# Reading a nanobody's interface with gamma-glutamylcyclotransferase

The starting design is a nanobody set against gamma-glutamylcyclotransferase from a Rhodobiaceae bacterium. All structures and binding effects here are computed estimates, untested by experiment.

Target sequence: MKRLYFAYGSNMATQQMRARCPGAQPLGPARLDGWRFYVNRRGTASIKPAAGHCVHGVVWRIAPEHKTTLDHYEGIRLRRYLAREVTLVHARGMLRGFAYVGTHLGEGRPVRAYLEGVVIPAARAWDLPQTYIEELQGWFRVPPVGPAKPRRPGRSWKP

Starting nanobody: EVQLVESGGGLVQAGGSLRLSCAASGSTLRLISSRWYRQAPGKQRELVASISYDGSTNYVDSVKGRFTISRDNAENTLYLQMNSLKPEDTAVYYCWDKYFGEGIYEYWGQGTQVTVSS

A model of the two together, with the target as the first chain:
Amino acid sequence: MKRLYFAYGSNMATQQMRARCPGAQPLGPARLDGWRFYVNRRGTASIKPAAGHCVHGVVWRIAPEHKTTLDHYEGIRLRRYLAREVTLVHARGMLRGFAYVGTHLGEGRPVRAYLEGVVIPAARAWDLPQTYIEELQGWFRVPPVGPAKPRRPGRSWKP
Amino acid sequence: EVQLVESGGGLVQAGGSLRLSCAASGSTLRLISSRWYRQAPGKQRELVASISYDGSTNYVDSVKGRFTISRDNAENTLYLQMNSLKPEDTAVYYCWDKYFGEGIYEYWGQGTQVTVSS
Repeated sequence: MKRLYFAYGSNMATQQMRARCPGAQPLGPARLDGWRFYVNRRGTASIKPAAGHCVHGVVWRIAPEHKTTLDHYEGIRLRRYLAREVTLVHARGMLRGFAYVGTHLGEGRPVRAYLEGVVIPAARAWDLPQTYIEELQGWFRVPPVGPAKPRRPGRSWKP
Repeated sequence: EVQLVESGGGLVQAGGSLRLSCAASGSTLRLISSRWYRQAPGKQRELVASISYDGSTNYVDSVKGRFTISRDNAENTLYLQMNSLKPEDTAVYYCWDKYFGEGIYEYWGQGTQVTVSS
């Protein structure tokens, strides 16, 4: 049975998403109300509950084998991210899908190659609101906190 | 077969106004994330304005305060209201949208000429 997947990180990038999940069908942009985007201590994206905030992203219709592949990339076995059901505001109405939510709530500085190199260009390509793109850019002004995570982002770029 | 069709271009004196329209043929194409581009003779095609899926808008600096992009979701029609027109605005104006289905497809209109005389 096909499912709806809400991507708010690197899987908004069409080339990457189709390479990971051949045949996944994009339904286009959507908004998740009551959550906010943050950069975790590993320097990649996650989301957390936040009244009055929203996350913008892209909805993909995916097959069961795609879900298995995405679980691998998101480190479900290591509990780095967990799948959560979400309700999304889409141009076609409200949609039920899932998103990967990181288990570590600490915030940190973004990996530049990830946020500036992949996530922000993808957000622009989908014409996500300019104010949201500015919010993403604002993470480059977050002060350093705690020890930095290793510099090996690899092909396992997080959501 | 899906097409975008622009209308509303023409000749206007500097300081004048025009309203461009863009409609999608075919009942299955919904205008969701839409843009207006323009191309002056001998120049590269440039973005003029965009409207996001949630209705938020963005403009290049040279048209801010003079042009307004809008979308009527009920009529499935994109508009560009152009006020205080300048000779520099003379160009062929194109609408653009992205369709999401079994793939990602970009659709261009054929363009409508806008000519602003001194």

Numbering is sequential along each chain, with no antibody scheme. In the binder's CDR1 loop, Ile32 rests on target Ala91, while Ser33 hydrogen-bonds to target Asp127 and Arg35 forms a salt bridge with it. In CDR2, Tyr53 lies against target Pro29, Ala30 and His56, hydrogen-bonding to His56 and the backbone of Ala30 and Arg31. In CDR3, Phe100 and Ile104 flank target Trp126, Lys98 hydrogen-bonds to the backbone of target Ala125, and Glu102's backbone bonds to target Arg18.

Every swap is in the binder. Each mutant is built from and compared with the running best, initially this design.

## 1. What do Arg35Tyr, Asp54Ser and Ile104Tyr do?

The mutant ranks far lower, and the model cannot place it reliably. Tyrosine lacks the charge that paired Arg35 with target Asp127, and is bulkier than the isoleucine beside target Trp126. Either could matter.

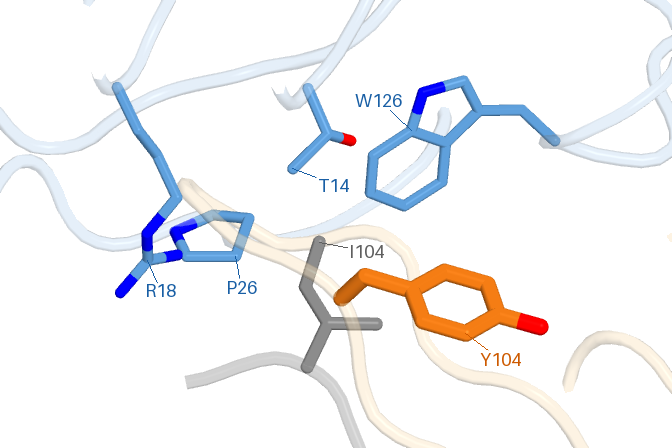
Ile104Tyr overlaid on the earlier pose near target Arg18 and Trp126, with the old side chain gray, the new orange and target residues blue. The close-ups each come from a single predicted structure, whose polar contacts are dashed; the text follows the consensus of the predictions, so the two can differ.

## 2. How does Arg35Tyr fare with Asn58Asp?

The pair is computed to be strongly unfavorable, leaving no dependable pose. Asn58 only grazed target Gln130, so suspicion falls on replacing the salt-bridging arginine with a rigid ring.

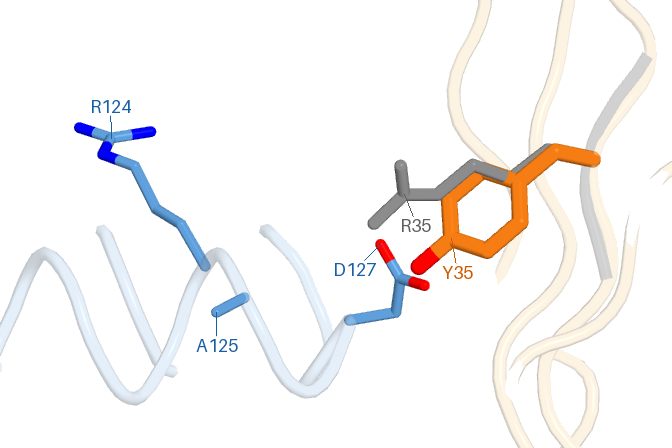
Arg35Tyr overlaid on the earlier pose near target Arg124, Ala125 and Asp127.

## 3. What about Arg35Ser, Tyr53Asn and Asp54Tyr?

By the model, this mutant is much less likely to bind, and its placement is uncertain. Besides removing Arg35's charge, it shortens residue 53, which probably can no longer cover target Pro29 and reach His56.

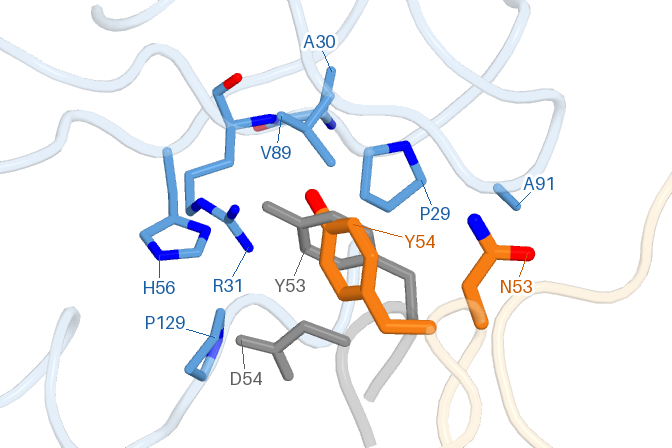
Tyr53Asn and Asp54Tyr near target Pro29, Arg31 and His56.

## 4. What comes of Ile32Tyr, Arg35Leu and Ile104Leu?

They are predicted to destabilize the complex greatly, and no convincing pose emerges. Even leucine branches differently from the isoleucine against target Trp126, but the swaps beside target Ala91 and Asp127 may equally be responsible.

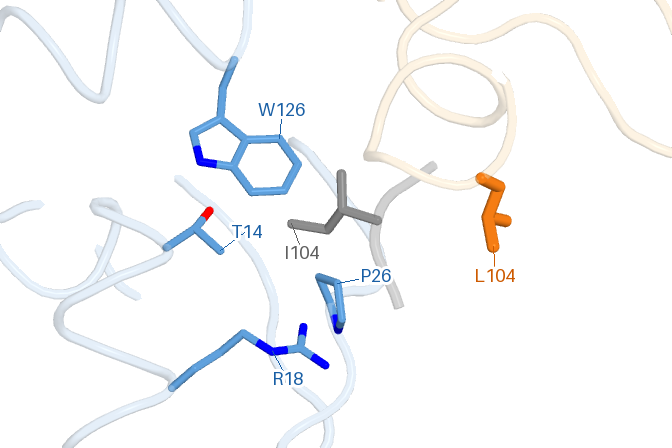
Ile104Leu overlaid on the earlier pose near target Arg18 and Trp126.

## 5. Where do Arg35Asn, Phe100Gly and Gly101Ala lead?

The mutant ranks about level and is not kept. The salt bridge to target Asp127 and most of Phe100's packing vanish, but the binder shifts. Its Ile32 meets target Pro29 and Trp126, Leu31 meets target Arg92, and Ala101's backbone bonds to target Arg18. These gains may offset the losses.

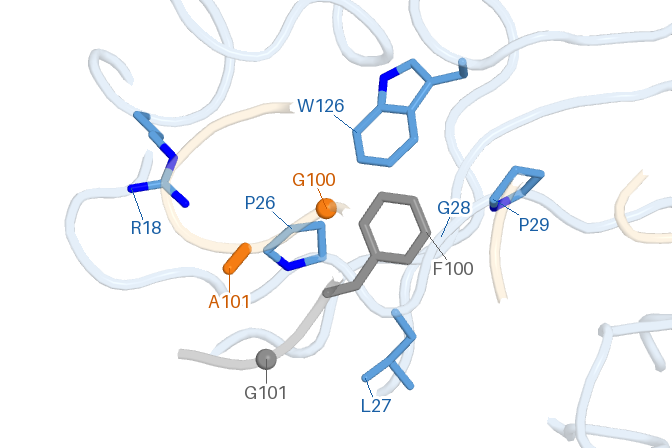
Phe100Gly and Gly101Ala near target Arg18, Pro29 and Trp126.

## 6. What is the effect of Ser56Tyr, Phe100Tyr and Gly103Glu?

This mutant ranks lower. Tyr56 gains packing on target Pro129 and Thr131, Tyr100 adds target Gly28 to Phe100's partners, and Glu103 just brushes target Arg18. The added contacts do not explain the decline.

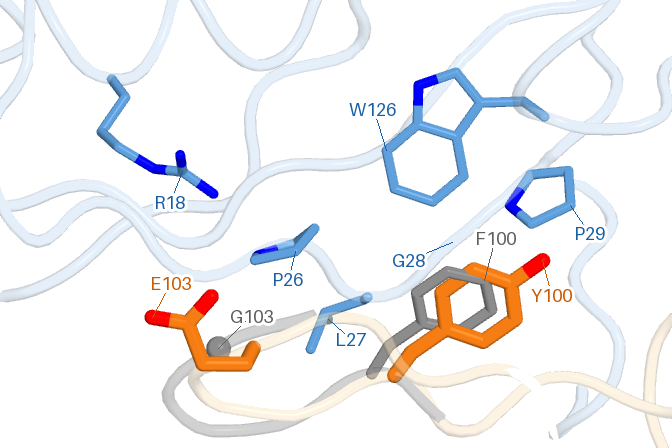
Phe100Tyr and Gly103Glu near target Arg18, Gly28, Pro29 and Trp126.

## 7. How do Ser33Thr, Tyr53Phe and Glu102Tyr compare?

They are computed to be highly unfavorable, with no trustworthy pose. Phenylalanine lacks the hydroxyl that probably supplies some of Tyr53's hydrogen bonds, and threonine's methyl could crowd target Asp127. Neither effect is isolated.

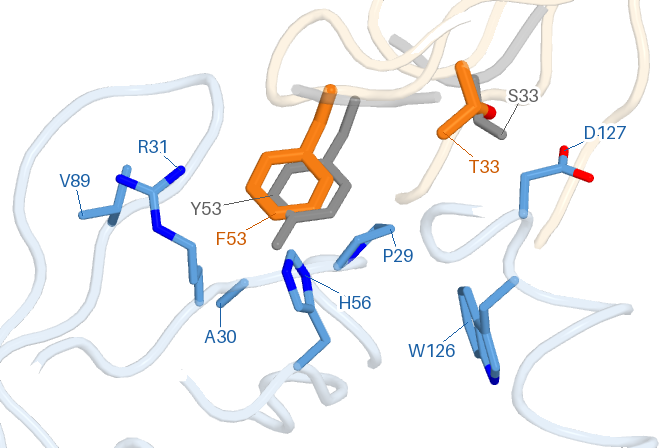
Tyr53Phe and Ser33Thr near target Ala30, His56 and Asp127.

## 8. What happens with Phe100Tyr, Glu102Asn and Ile104Tyr?

Binding becomes far less likely by the model, which finds no settled arrangement. Both nonpolar neighbors of target Trp126 become larger and more polar, perhaps spoiling the fit. Glu102 bonded through its backbone, which asparagine could also do.

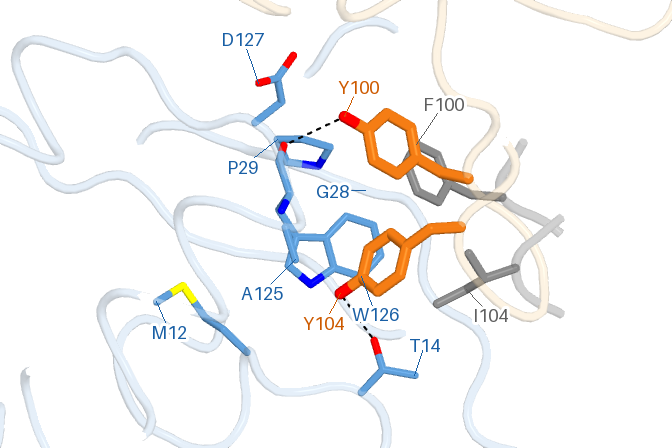
Phe100Tyr and Ile104Tyr near target Pro29, Ala125 and Trp126.

## 9. And Tyr53Arg, Phe100Pro and Gly103Ser?

The mutant ranks much lower and cannot be positioned with confidence. Both rings that lay against target Pro29 are gone. Arginine may also be repelled by target Arg31, and proline may distort CDR3.

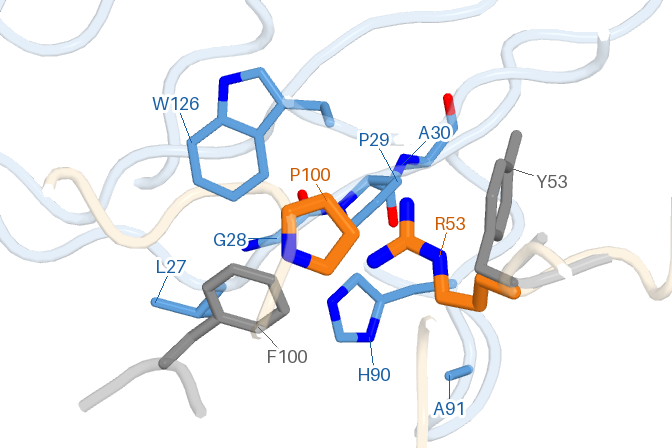
Tyr53Arg and Phe100Pro overlaid on the earlier pose near target Pro29, Ala30 and Trp126.

## 10. What do Arg35Ala, Ser52Asn and Asp54Leu do?

They are predicted to stabilize the complex, making this the running best. Leu54 packs against target Arg31, which Asp54 only skimmed, while Asn52 stays peripheral. The binder shifts, taking Phe100 off target Pro29 and bringing Ile32 onto Pro29 and Trp126. Ala35 makes no steady contact, but Lys98 now forms a salt bridge with target Asp127, plausibly covering for the arginine.

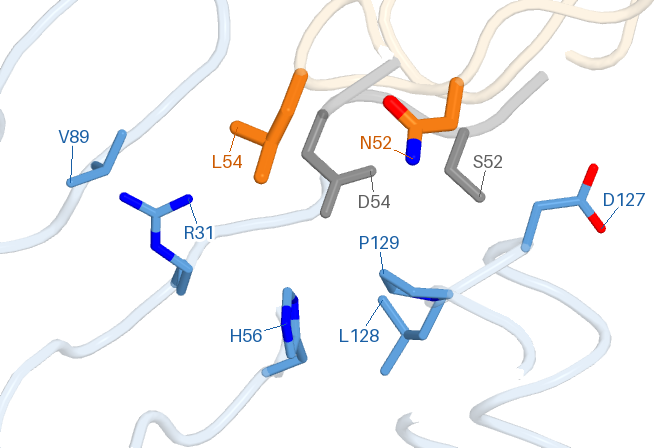
Asp54Leu and Ser52Asn near target Arg31, His56 and Pro129.

## 11. How do Leu31Met, Lys98Ile and Ile104Phe fare?

The mutant ranks far below the new running best, without a reliable pose. Isoleucine can replace neither Lys98's salt bridge to target Asp127 nor its hydrogen bond to target Ala125. Phe104 may also crowd target Trp126.

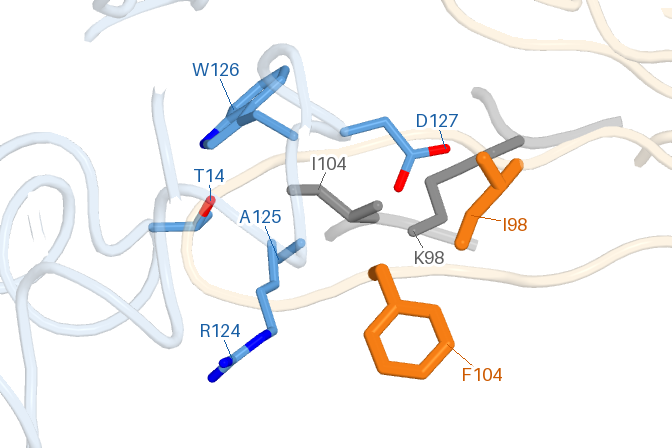
Ile104Phe and Lys98Ile overlaid on the earlier pose near target Ala125, Trp126 and Asp127.

## 12. What follows from Leu29Gln, Leu54Gln and Ile104Trp?

The combination is computed to be very unfavorable, and its pose is unresolved. Tryptophan may be too large for Ile104's place against target Ala125 and Trp126, though the leucine resting on target Arg31 is lost too.

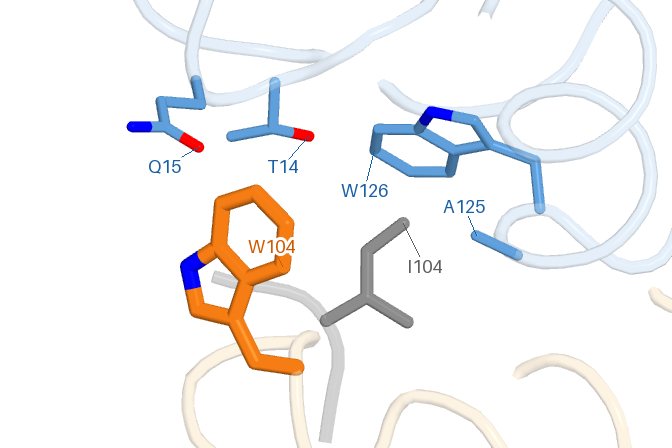
Ile104Trp overlaid on the earlier pose near target Thr14, Ala125 and Trp126.

## 13. What about Leu29Met with Phe100Tyr?

By the model, this mutant is far less likely to bind and has no secure placement. Leu29 hardly reached target Arg92, whereas Phe100 nestled against target Pro26, Leu27, Gly28 and Trp126. The added hydroxyl is therefore the likelier cause.

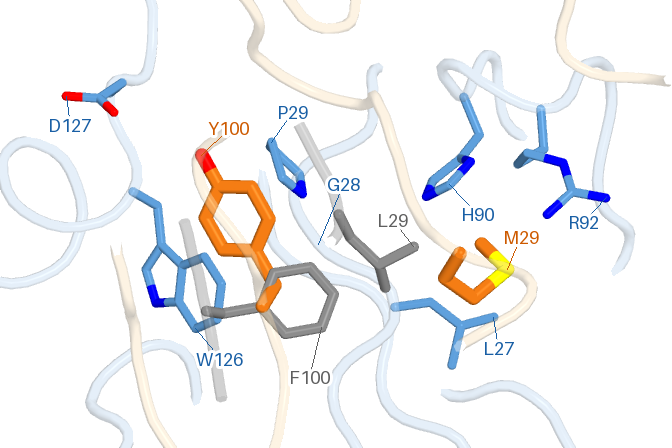
Phe100Tyr and Leu29Met near target Leu27, Arg92 and Trp126.

## 14. What do Leu54Asp and Phe100Tyr do together?

They are predicted to destabilize the complex sharply, although Asp54 forms a salt bridge with target Arg31. Tyr100 leaves target Pro26 through Gly28 for Pro29. Binder Tyr53 gains contacts with target Ala91 and Leu128 but loses its bond to Ala30, and Ser33 stops packing on target Asp127. The hydroxyl may force this rearrangement.

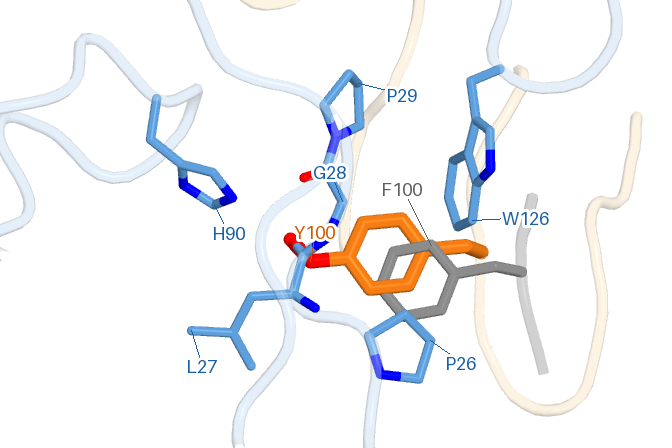
Phe100Tyr near target Pro26, Pro29 and Trp126.

## 15. What is the effect of Ala35Arg and Gly103Glu?

The mutant ranks higher and becomes the running best. Arg35 restores its salt bridge with target Asp127. Where glycine made only glancing contact, Glu103 hydrogen-bonds to target Thr14 and pairs with target Arg18. Both swaps match opposite charges, so either may help. Glu103 barely reached Arg18 in mutant 6, suggesting that its value depends on context.

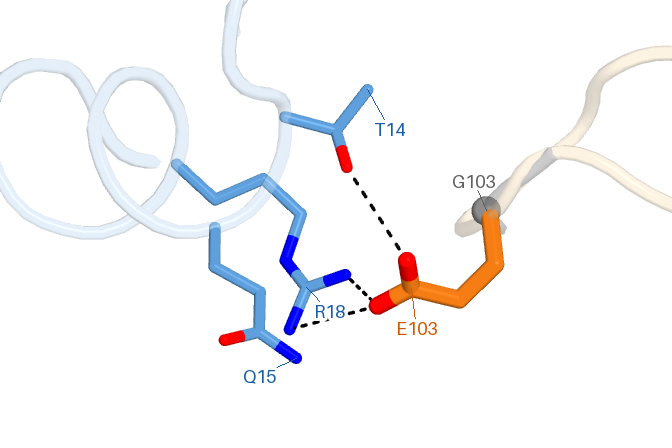
Gly103Glu near target Thr14, Gln15 and Arg18.

## 16. Where do Leu31Tyr, Asn52Ser and Leu54Asp lead?

They are computed to be favorable and are kept. Asp54 trades leucine's packing for a salt bridge with target Arg31, Ser52 stays peripheral, and Tyr31 gives up Leu31's contact with target Arg92. Binder Arg30 settles on target Leu27, though close to the like-charged Arg92, and Tyr53 gains target Leu128. Meanwhile Ile32 leaves target Pro29 and Lys98 releases target Asp127. No single swap can be credited, but Asp54's presence here points further toward Tyr100 as the trouble in mutant 14.

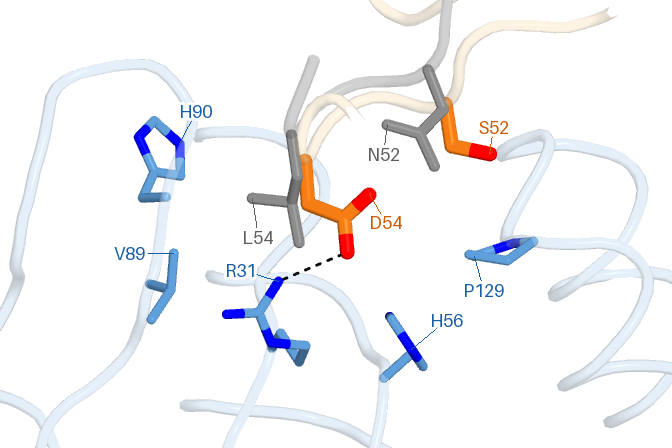
Leu54Asp and Asn52Ser near target Arg31, His56 and Pro129.

## Which design comes out on top?

Mutant 16 does, ranking far above the start with a confidently modeled interface. Positions 35, 52 and 54 have reverted, so only Leu31Tyr and Gly103Glu distinguish it from the starting design.

Final nanobody: EVQLVESGGGLVQAGGSLRLSCAASGSTLRYISSRWYRQAPGKQRELVASISYDGSTNYVDSVKGRFTISRDNAENTLYLQMNSLKPEDTAVYYCWDKYFGEEIYEYWGQGTQVTVSS

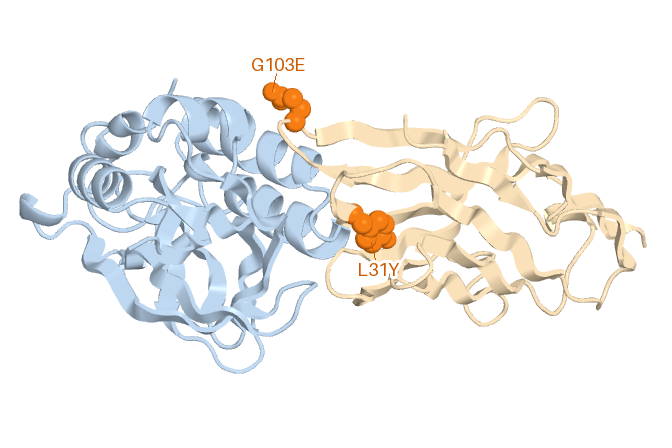
The final complex, with the target pale blue, the binder pale orange and side chains differing from the start as orange spheres.

## What does this target want from a binder?

The predictions favor nonpolar side chains around target Trp126, supplied by binder Ile32, Phe100 and Ile104. They also favor Tyr53, which both packs and hydrogen-bonds along the target surface from Pro29 to Arg31 and at His56.

Around that core, they favor complementary charge. Target Asp127 suits a positive partner, Arg35 or, in a shifted pose, Lys98, plus a hydrogen bond from Ser33. Lys98 also reaches the backbone of target Arg124 and Ala125. Acidic Asp54 and Glu103 suit target Arg31 and Arg18, respectively, although leucine can also serve at 54.

The predictions discourage tyrosine at binder positions 35 and 100, aromatic rings at 104, and replacing Tyr53 or Lys98. Every mutant with such a swap ranks lower, but none carries it alone, so these warnings remain inferences.